# Fitting an antibody to a SUMO-like protein

How can a binder grip a surface that mixes positive charges, amides and hydrophobic side chains? Burying a polar group costs it its water, while a hydrophobic group needs a neighbor of matching shape. This is the problem posed by small ubiquitin-related modifier 2-like isoform X2, from Rubiaceae.

Target sequence: MSANGGESTASIEMEKSKVTESTVAIKVTSQDGKETFFRIRRESQMKKLLIAYCQKFFLNYQTTRFFYEGDYFNHNKTPNELLKDA

Starting antibody Fv: VH: EVQLLESGGGLVQPGGSLRLSCAASGFTFSSYNMMWVRQAPGKGLEWVSSISDGGDSAFYADTVKGRFTISRDNSKNTLYLQMNSLRAEDTAVYYCARPDDDTSTYLDYWGQGTLVTVSS VL: QSALTQPASVSGSPGQSITISCTGTSSDVGELIDVSWYQQHPGKAPKLMIYDDDERASGVSNRFSGSKSGNTASLTISGLQAEDEADYYCSSVTDNTKFVFGTGTKVTVL

Backbone model:
């Protein structure tokens, strides 16, 4: 079975297992419940992580929808900015 | 030791079909996305197709869309490329390659390739 | 599929440093897209040299280094040696998940 360019969704959670100085752990949960963990620098744009996720799982970044706390969010924001905006 | 061994290349007429295989060993095949990359004689590398670790998603270069189908059998540790409606420009060495298991953005192991010649 | 642009050839004398450029767009070489580099000797399969823009693959000499600025990635070979004579390709995965290679650069050691 082959699939190209279909829509997908994923949910983002930030794990705070430690007060980290430079990185944060982020959990991405796919529509079917698969959980994947990434570490990203606190000052890096979320877009870099989202593109990496799409590259790993053969998703089209332009058509994949990402949710943080149930809502769309600005992919140019950093983890720190998303935490403050909540 | 990671090994990738391609087979199934050969001489075929334009319009014909051919199926390539890549036998994988030395790693957990089902944990890795896989790729086919080709190189026409005297030319550069060209990505052909990629397939997800479970086999449920695939991407294709525009030059092969609709004619080639990538597939895998994780129980046999084997990657496949079904090539239909072959044309002279498909003549190339076809490499099986393994992307990294983190982001799948670079190819850390390559097979030695199998030659496909499309000629009347 | 667009290829990333590389010079067709670069040459240098033993002991010199050379740099190979790899230019694309923000979608395939830009700040958010990681680049890898491959060496290919005649008749052989390509070999990974650099990944993630500047990380050397296992066993690769520190004479090889990668960098990126804007939409241009670069591979630098210092202390050029005869065995460095080969074809070199850059590569990336675009932000819409398509894999691309550069046009390739033949390195000649004079």
């Amino acid at each position: 079975m082959s699939a190209n360019g279909g829509e997908s969704t994923a949910s983002i959670e930030m794990e705070k297992s430690k007060v980290t100085e430079s990185t944060v752990a982020i959990k991405v949960t796919s529509q079917d419940g698969k959980e994947t963990f990434f570490r990203i620098r606190r000052e890096s744009q979320m877009k870099k992580l989202l593109i990496a996720y799409c590259q790993k799982f053969f998703l089209n970044y332009q058509t994949t929808r990402f949710f943080y706390e149930g809502d769309y969010f600005n992919h140019n924001k950093t983890p720190n900015e998303l935490l403050k905006d909540a | 030791e990671v090994q990738l061994l391609e087979s199934g290349g050969g001489l075929v007429q334009p319009g014909g079909s051919l199926r390539l295989s890549c036998a994988a060993s030395g790693f957990t095949f089902s944990s890795y996305n896989m790729m086919w990359v080709r190189q026409a004689p005297g030319k550069g590398l060209e990505w052909v197709s990629s397939i997800s670790d479970g086999g449920d998603s695939a991407f294709y270069a525009d030059t092969v869309k609709g004619r080639f189908t990538i597939s895998r059998d994780n129980s046999k540790n084997t990657l496949y490329l079904q090539m239909n409606s072959l044309r002279a420009e498909d003549t190339a060495v076809y490499y099986c390659a393994r992307p990294d298991d983190d982001t799948s953005t670079y190819l850390d192991y390559w097979g030695q390739g199998t030659l496909v010649t499309v000629s009347s | 599929q667009s290829a990333l642009t590389q010079p067709a050839s670069v040459s240098g004398s033993p002991g010199q440093s050379i740099t190979i450029s790899c230019t694309g767009t923000s979608s395939d070489v830009g700040e958010l897209i990681d680049v890898s580099w491959y060496q290919q000797h005649p008749g052989k399969a390509p070999k990974l040299m650099i990944y993630d823009d500047d990380e050397r693959a296992s066993g690769v000499s520190n004479r090889f280094s990668g960098s990126k600025s804007g939409n241009t990635a670069s591979l630098t070979i210092s202390g050029l040696q005869a065995e460095d004579e080969a074809d070199y390709y850059c590569s990336s995965v675009t932000d819409n998940t398509k894999f691309v290679f550069g046009t390739g650069t033949k390195v000649t050691v004079l």

Every structure and binding outcome here comes from a model, not a measurement. Numbering is sequential along each chain. Each step is compared with the parent sequence, the best design so far, beginning with one that the model cannot place reliably on the target.

## Step 1

Problem: Is the light-chain N96H version a better binder?

Solution: No, the two are predicted to be on par. Neither docks reliably, so no contacts explain the effect of this CDR-L3 substitution. The parent sequence stays.

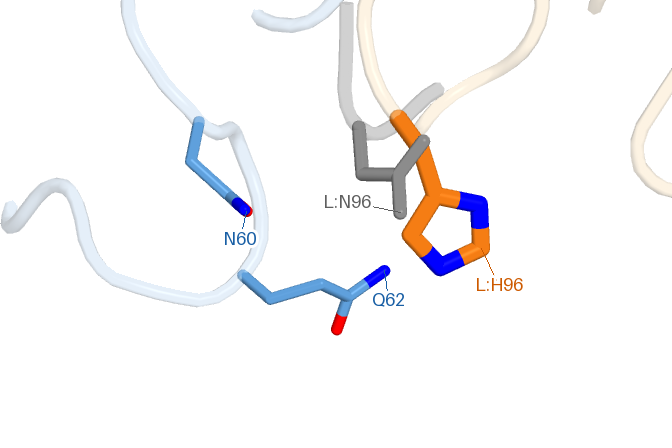
Light-chain N96H near target N60 and Q62, with the old side chain gray, the new one orange and target residues blue. These views use one predicted model apiece and draw its polar contacts as dashes; the text counts only contacts that most of the models share.

## Step 2

Problem: Does heavy-chain I51L + light-chain D34S + T97E improve affinity?

Solution: Yes, predicted affinity improves, and this becomes the parent sequence. A defined pose emerges. In CDR-L3, light-chain E97 lies against target N60 and Y61 and hydrogen-bonds to the Y61 backbone, plausibly helped by glutamate's reach. Heavy-chain L51 only grazes target F58, as light-chain S34 does target K48. No substitution can be credited alone.

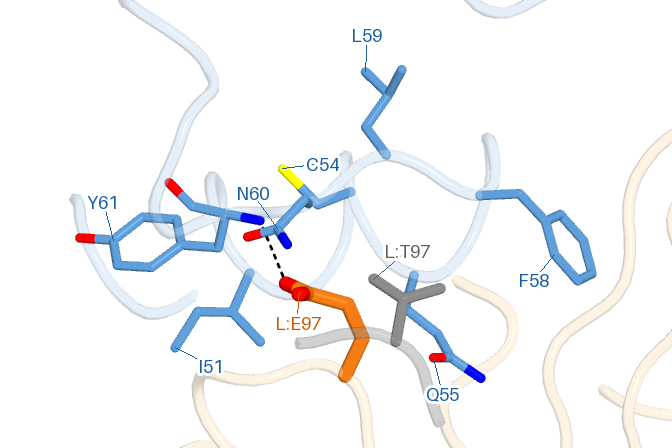
Light-chain T97E beside target N60 and Y61.

## Step 3

Problem: What does light-chain D52I do to affinity?

Solution: It sharply reduces predicted affinity. This CDR-L2 aspartate forms a salt bridge with target K48, on the helix. Isoleucine cannot pair with that charge, which probably explains why reliable docking disappears.

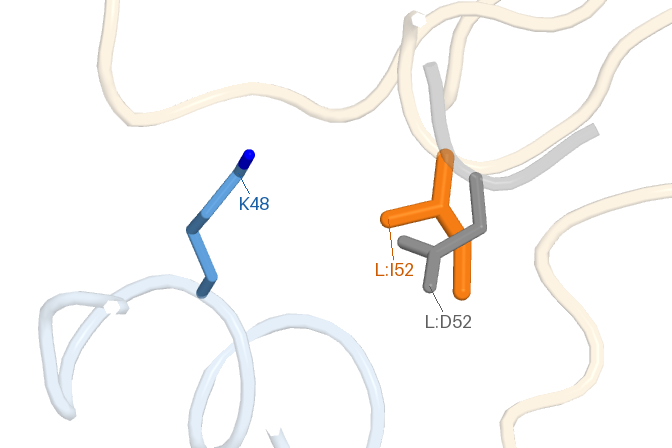
Light-chain D52I beside target K48.

## Step 4

Problem: True or false: heavy-chain S52Y + light-chain D95W + E97V weakens binding.

Solution: True, binding is predicted to weaken. In the parent sequence, heavy-chain S52 rests against target F58, light-chain D95 pairs with target K47, and light-chain E97 bonds to the target Y61 backbone. The variant has no dependable pose. Lost carboxylates and added bulk are both plausible causes.

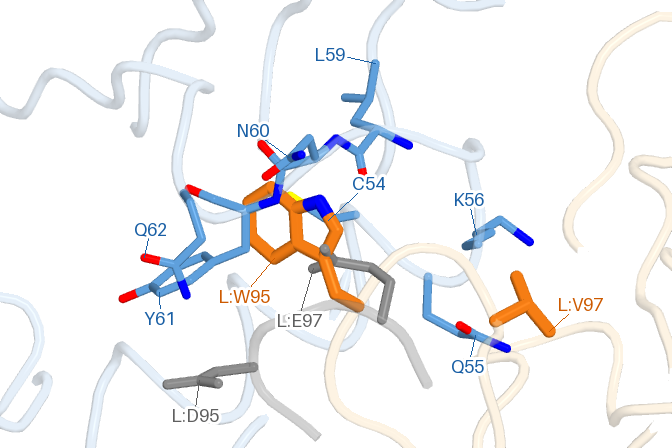
Light-chain D95W + E97V, laid onto the earlier design's pose, near target N60, Y61 and Q62.

## Step 5

Problem: Does heavy-chain T105V strengthen binding?

Solution: Yes, modelled binding strengthens, and the substitution is kept. In CDR-H3, threonine touches target A52, while valine also reaches Q55. Trading a hydroxyl for a methyl likely suits this nonpolar patch of helix. Light-chain V93 gains contact with target I51, although heavy-chain D102 and S104 lose backbone hydrogen bonds and T103 leaves target F38.

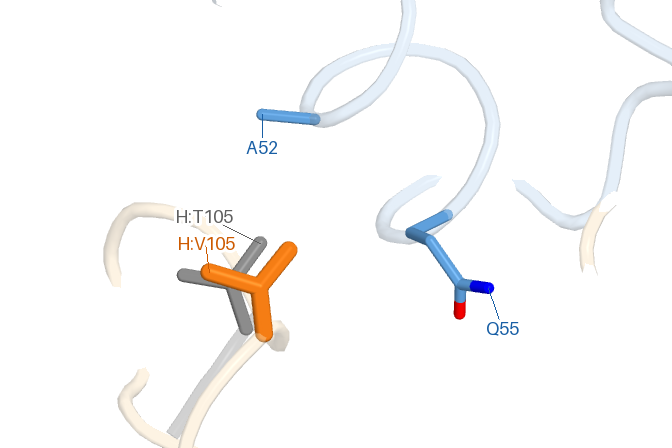
Heavy-chain T105V beside target A52 and Q55.

## Step 6

Problem: Does heavy-chain S57N reduce binding?

Solution: No, predicted binding holds. Both serine and asparagine in this CDR-H2 position lie against target F58, and the amide finds no new partner. The parent sequence stays.

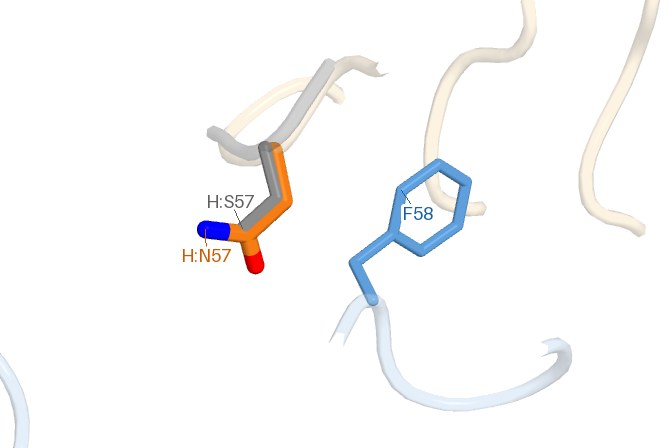
Heavy-chain S57N beside target F58.

## Step 7

Problem: Is the heavy-chain S50T + V105A version a better binder?

Solution: No, it is predicted to be far poorer, and its placement becomes uncertain. Alanine may be too short to replace valine against target A52 and Q55. Threonine's branch could also disturb the contact that heavy-chain S50 makes with target F58.

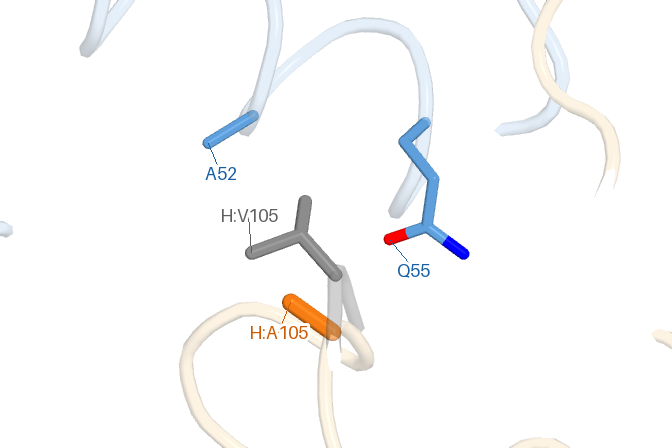
Heavy-chain V105A beside target A52 and Q55.

## Step 8

Problem: Does heavy-chain D102L + light-chain D52A improve affinity?

Solution: No, computed affinity drops steeply, and no clear pose remains. Heavy-chain D102 only brushes target F38 and K56, whereas light-chain D52 pairs with target K48. Given step 3, losing that salt bridge is the likelier cause.

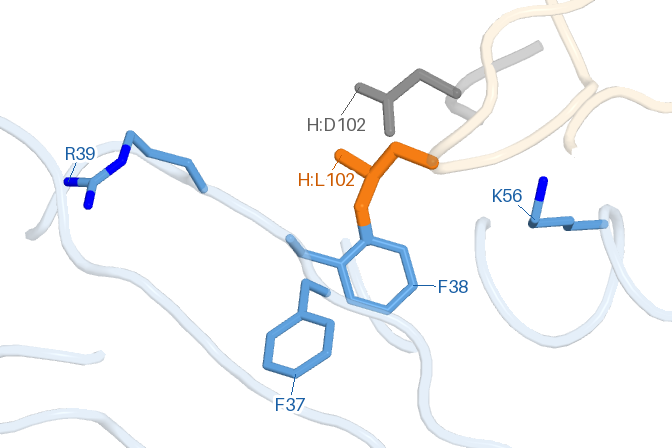
Heavy-chain D102L near target F38 and K56.

## Step 9

Problem: What does heavy-chain F59I + light-chain D54S do to affinity?

Solution: It greatly reduces predicted affinity, and docking becomes unreliable. The pair removes an aromatic ring lying against target F58 and a CDR-L2 carboxylate paired with R41 on the target's strand. Either loss could be responsible.

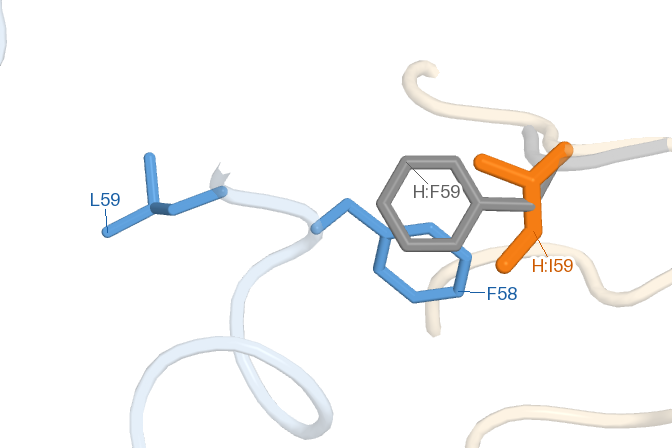
Heavy-chain F59I, laid onto the earlier design's pose, near target F58 and L59.

## Step 10

Problem: True or false: heavy-chain T103W + light-chain D53W weakens binding.

Solution: True, modelled binding weakens. Heavy-chain W103 extends threonine's contact with target A52 to F38 and L49. But light-chain W53 gives up a salt bridge to target K48 and finds no lasting partner, while heavy-chain V105 loses target Q55 and light-chain V93 loses target I51. These losses apparently outweigh the new packing.

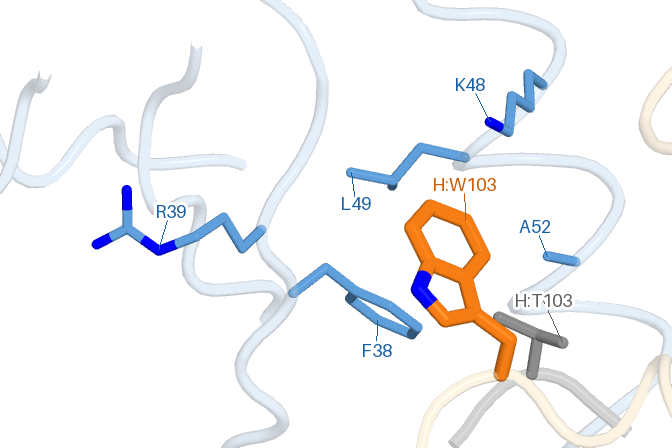
Heavy-chain T103W among target F38, L49 and A52.

## Step 11

Problem: Does heavy-chain S52D + light-chain E97S strengthen binding?

Solution: No, predicted binding gets much weaker. Light-chain S97 merely skims the target, losing glutamate's hydrogen bonds, including those to the N60 and Y61 backbone. Heavy-chain D52 still meets target F58, but a charge beside that ring may be costly. Light-chain E31 also loses its salt bridge to target K47.

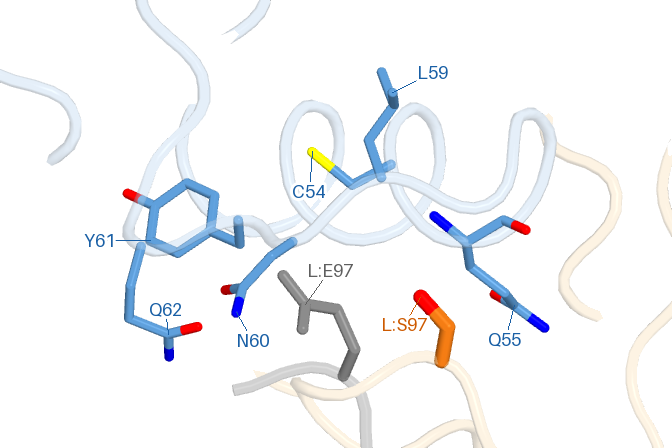
Light-chain E97S near target Q55, L59, N60 and Y61.

## Step 12

Problem: Does heavy-chain D101L + light-chain F99W reduce binding?

Solution: No, it increases predicted binding, giving a new parent sequence. Light-chain F99 has no persistent target contact, but tryptophan, with its ring NH, hydrogen-bonds to target Q55. Heavy-chain 101 keeps its backbone bond to target K56, and light-chain D95 adds a bond to target Q62. Tryptophan offers the clearer explanation, though it is not tested alone.

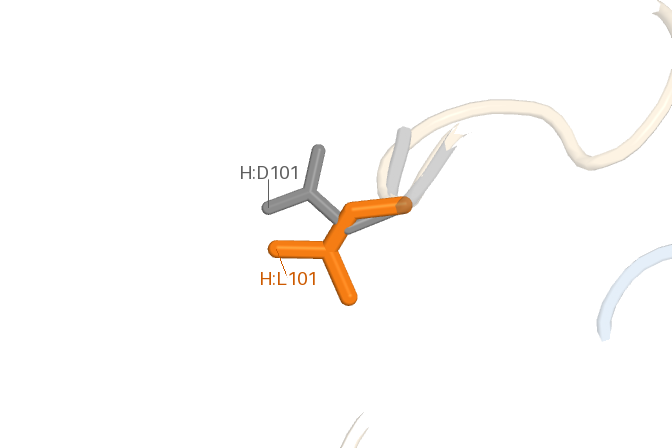
Heavy-chain D101L, with no target residue close enough to be drawn.

## Step 13

Problem: In this new background, is the heavy-chain S57N version a better binder?

Solution: No, the two are again predicted to be on par. Asparagine simply preserves serine's contact with target F58, and is not carried forward.

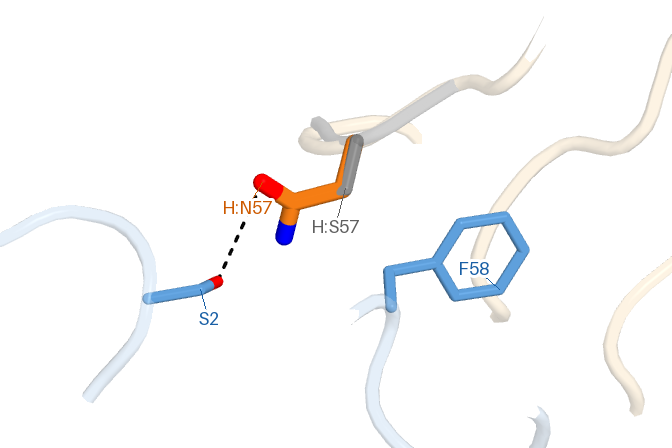
Heavy-chain S57N with target S2 and F58.

## Step 14

Problem: Does heavy-chain S57Q + light-chain S34P + V93L improve affinity?

Solution: No, predicted affinity drops sharply. Heavy-chain Q57 adds a hydrogen bond to the target F58 backbone, but light-chain L93 loses valine's contact with target I51. Light-chain P34 still touches target K48, yet proline may distort CDR-L1, where neighboring I33 loses target K47. A new hydrogen bond need not offset a poorer fit.

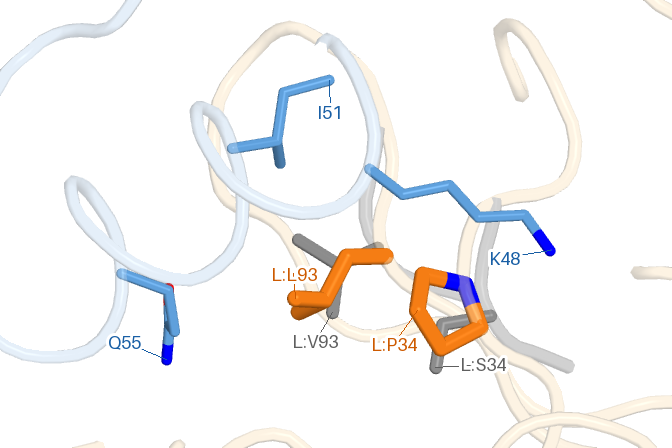
Light-chain V93L + S34P near target K48, I51 and Q55.

## Step 15

Problem: What does light-chain S34D + D95T + E97Y do to affinity?

Solution: It reduces computed affinity severely, leaving no trustworthy pose. Light-chain D95 pairs with target K47 and bonds to Q62, while light-chain E97 bonds to target N60 and Y61. Losing both carboxylates probably unanchors CDR-L3, although restoring aspartate at light-chain 34, beside target K48, may contribute.

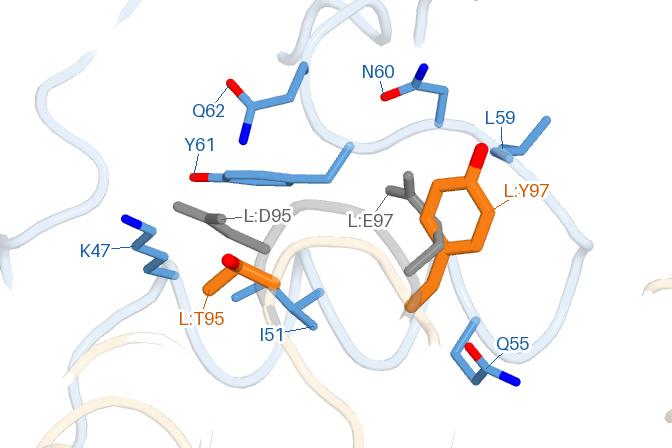
Light-chain E97Y + D95T near target K47, N60, Y61 and Q62.

## Step 16

Problem: True or false: heavy-chain S50N + L101S weakens binding.

Solution: False, predicted binding strengthens, and both substitutions are kept. Heavy-chain N50 retains contact with target F58, and its amide hydrogen-bonds to target Q55, against which light-chain W99 now also rests. Heavy-chain S101 keeps the backbone bond to target K56, as aspartate and leucine do. The new amide bond may explain the gain, but is not isolated.

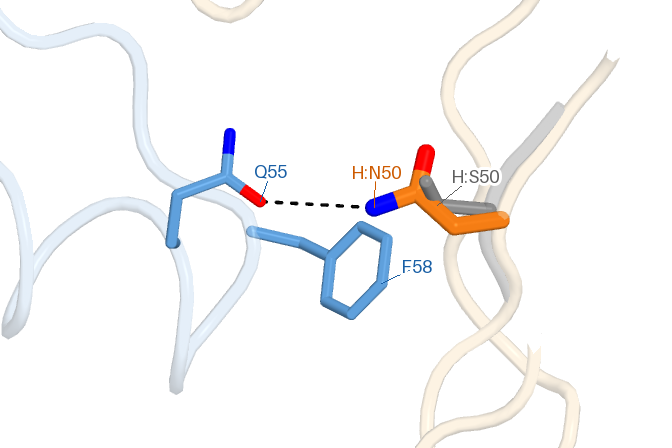
Heavy-chain S50N beside target Q55 and F58.

## Step 17

Problem: Does light-chain E31D + I33Q strengthen binding?

Solution: No, modelled binding stays about the same. Light-chain 31 remains peripheral, while Q33 trades isoleucine's contact with target I51 for a hydrogen bond to target Q45. Light-chain D53 loses its salt bridge to target K48. Gains and losses seem to cancel, and the parent sequence stays.

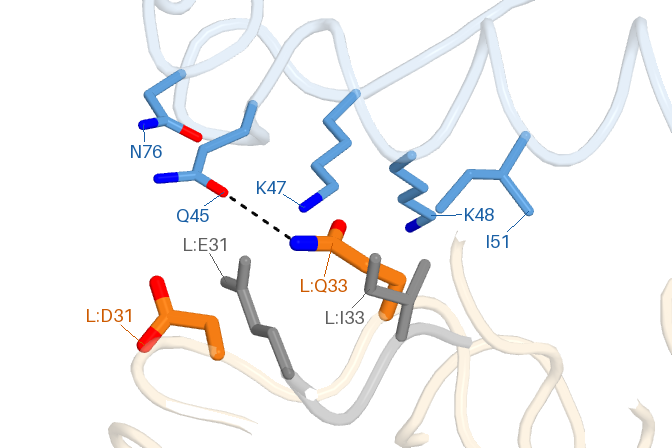
Light-chain I33Q + E31D near target Q45, K48 and I51.

## Step 18

Problem: Does heavy-chain L51M + V105F + light-chain E55D reduce binding?

Solution: Yes, it reduces predicted binding greatly. Heavy-chain M51, like leucine, hardly meets target F58. Heavy-chain F105 adds contact with target I51 but may crowd target Q55, which loses its bond to heavy-chain N50. Light-chain D55 loses glutamate's salt bridge to target R41, presumably because it is shorter.

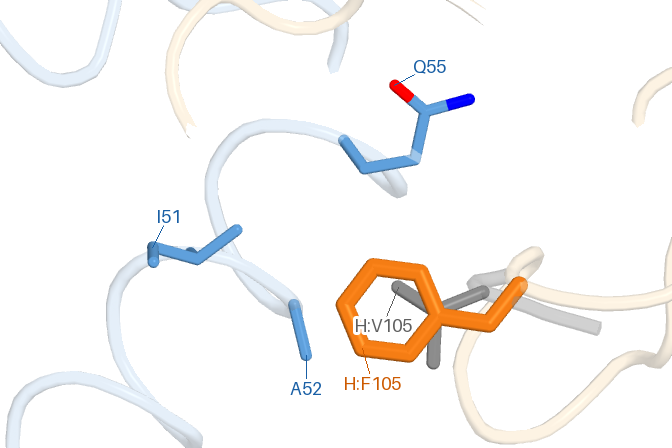
Heavy-chain V105F beside target I51, A52 and Q55.

## What the target wants

The best design comes from step 16. It carries heavy-chain S50N + I51L + D101S + T105V and light-chain D34S + T97E + F99W, and is predicted to bind far better than the start, with a confidently modelled interface.

Final sequence: VH: EVQLLESGGGLVQPGGSLRLSCAASGFTFSSYNMMWVRQAPGKGLEWVSNLSDGGDSAFYADTVKGRFTISRDNSKNTLYLQMNSLRAEDTAVYYCARPDSDTSVYLDYWGQGTLVTVSS VL: QSALTQPASVSGSPGQSITISCTGTSSDVGELISVSWYQQHPGKAPKLMIYDDDERASGVSNRFSGSKSGNTASLTISGLQAEDEADYYCSSVTDNEKWVFGTGTKVTVL

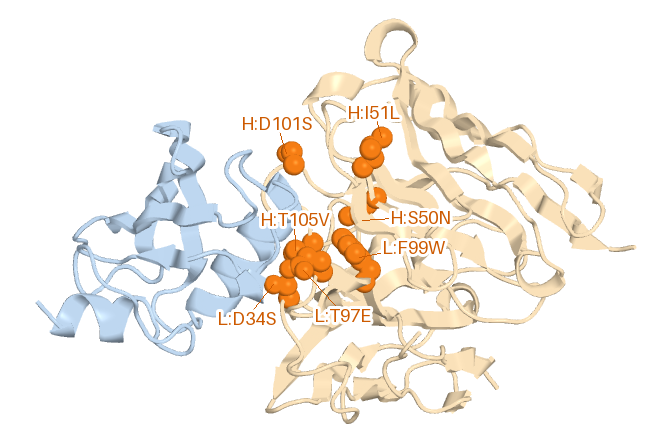
The final complex, with the target pale blue, the binder pale orange and side chains that differ from the start as orange spheres.

The predictions favor light-chain carboxylates facing the target's positive charges: D52 and D53 at K48, D54 and E55 at R41, and D95 at K47. Light-chain E97 bonds to the target loop and adjoining helix at N60 and Y61. The evidence is clearest for light-chain D52, since the others change only in combinations.

Against the target's A52 and I51, the predictions favor compact hydrophobic side chains, with valine at heavy-chain 105 and light-chain 93. Target Q55 takes hydrogen bonds from heavy-chain N50 and light-chain W99. Target F58 is surrounded by heavy-chain F59 and the small, neutral N33, N50, S52 and S57.

The predictions disfavor designs that remove or shorten those carboxylates, resize the valines, or put bulk or charge at heavy-chain 52. An added contact is worth little if the existing ones are lost to make it.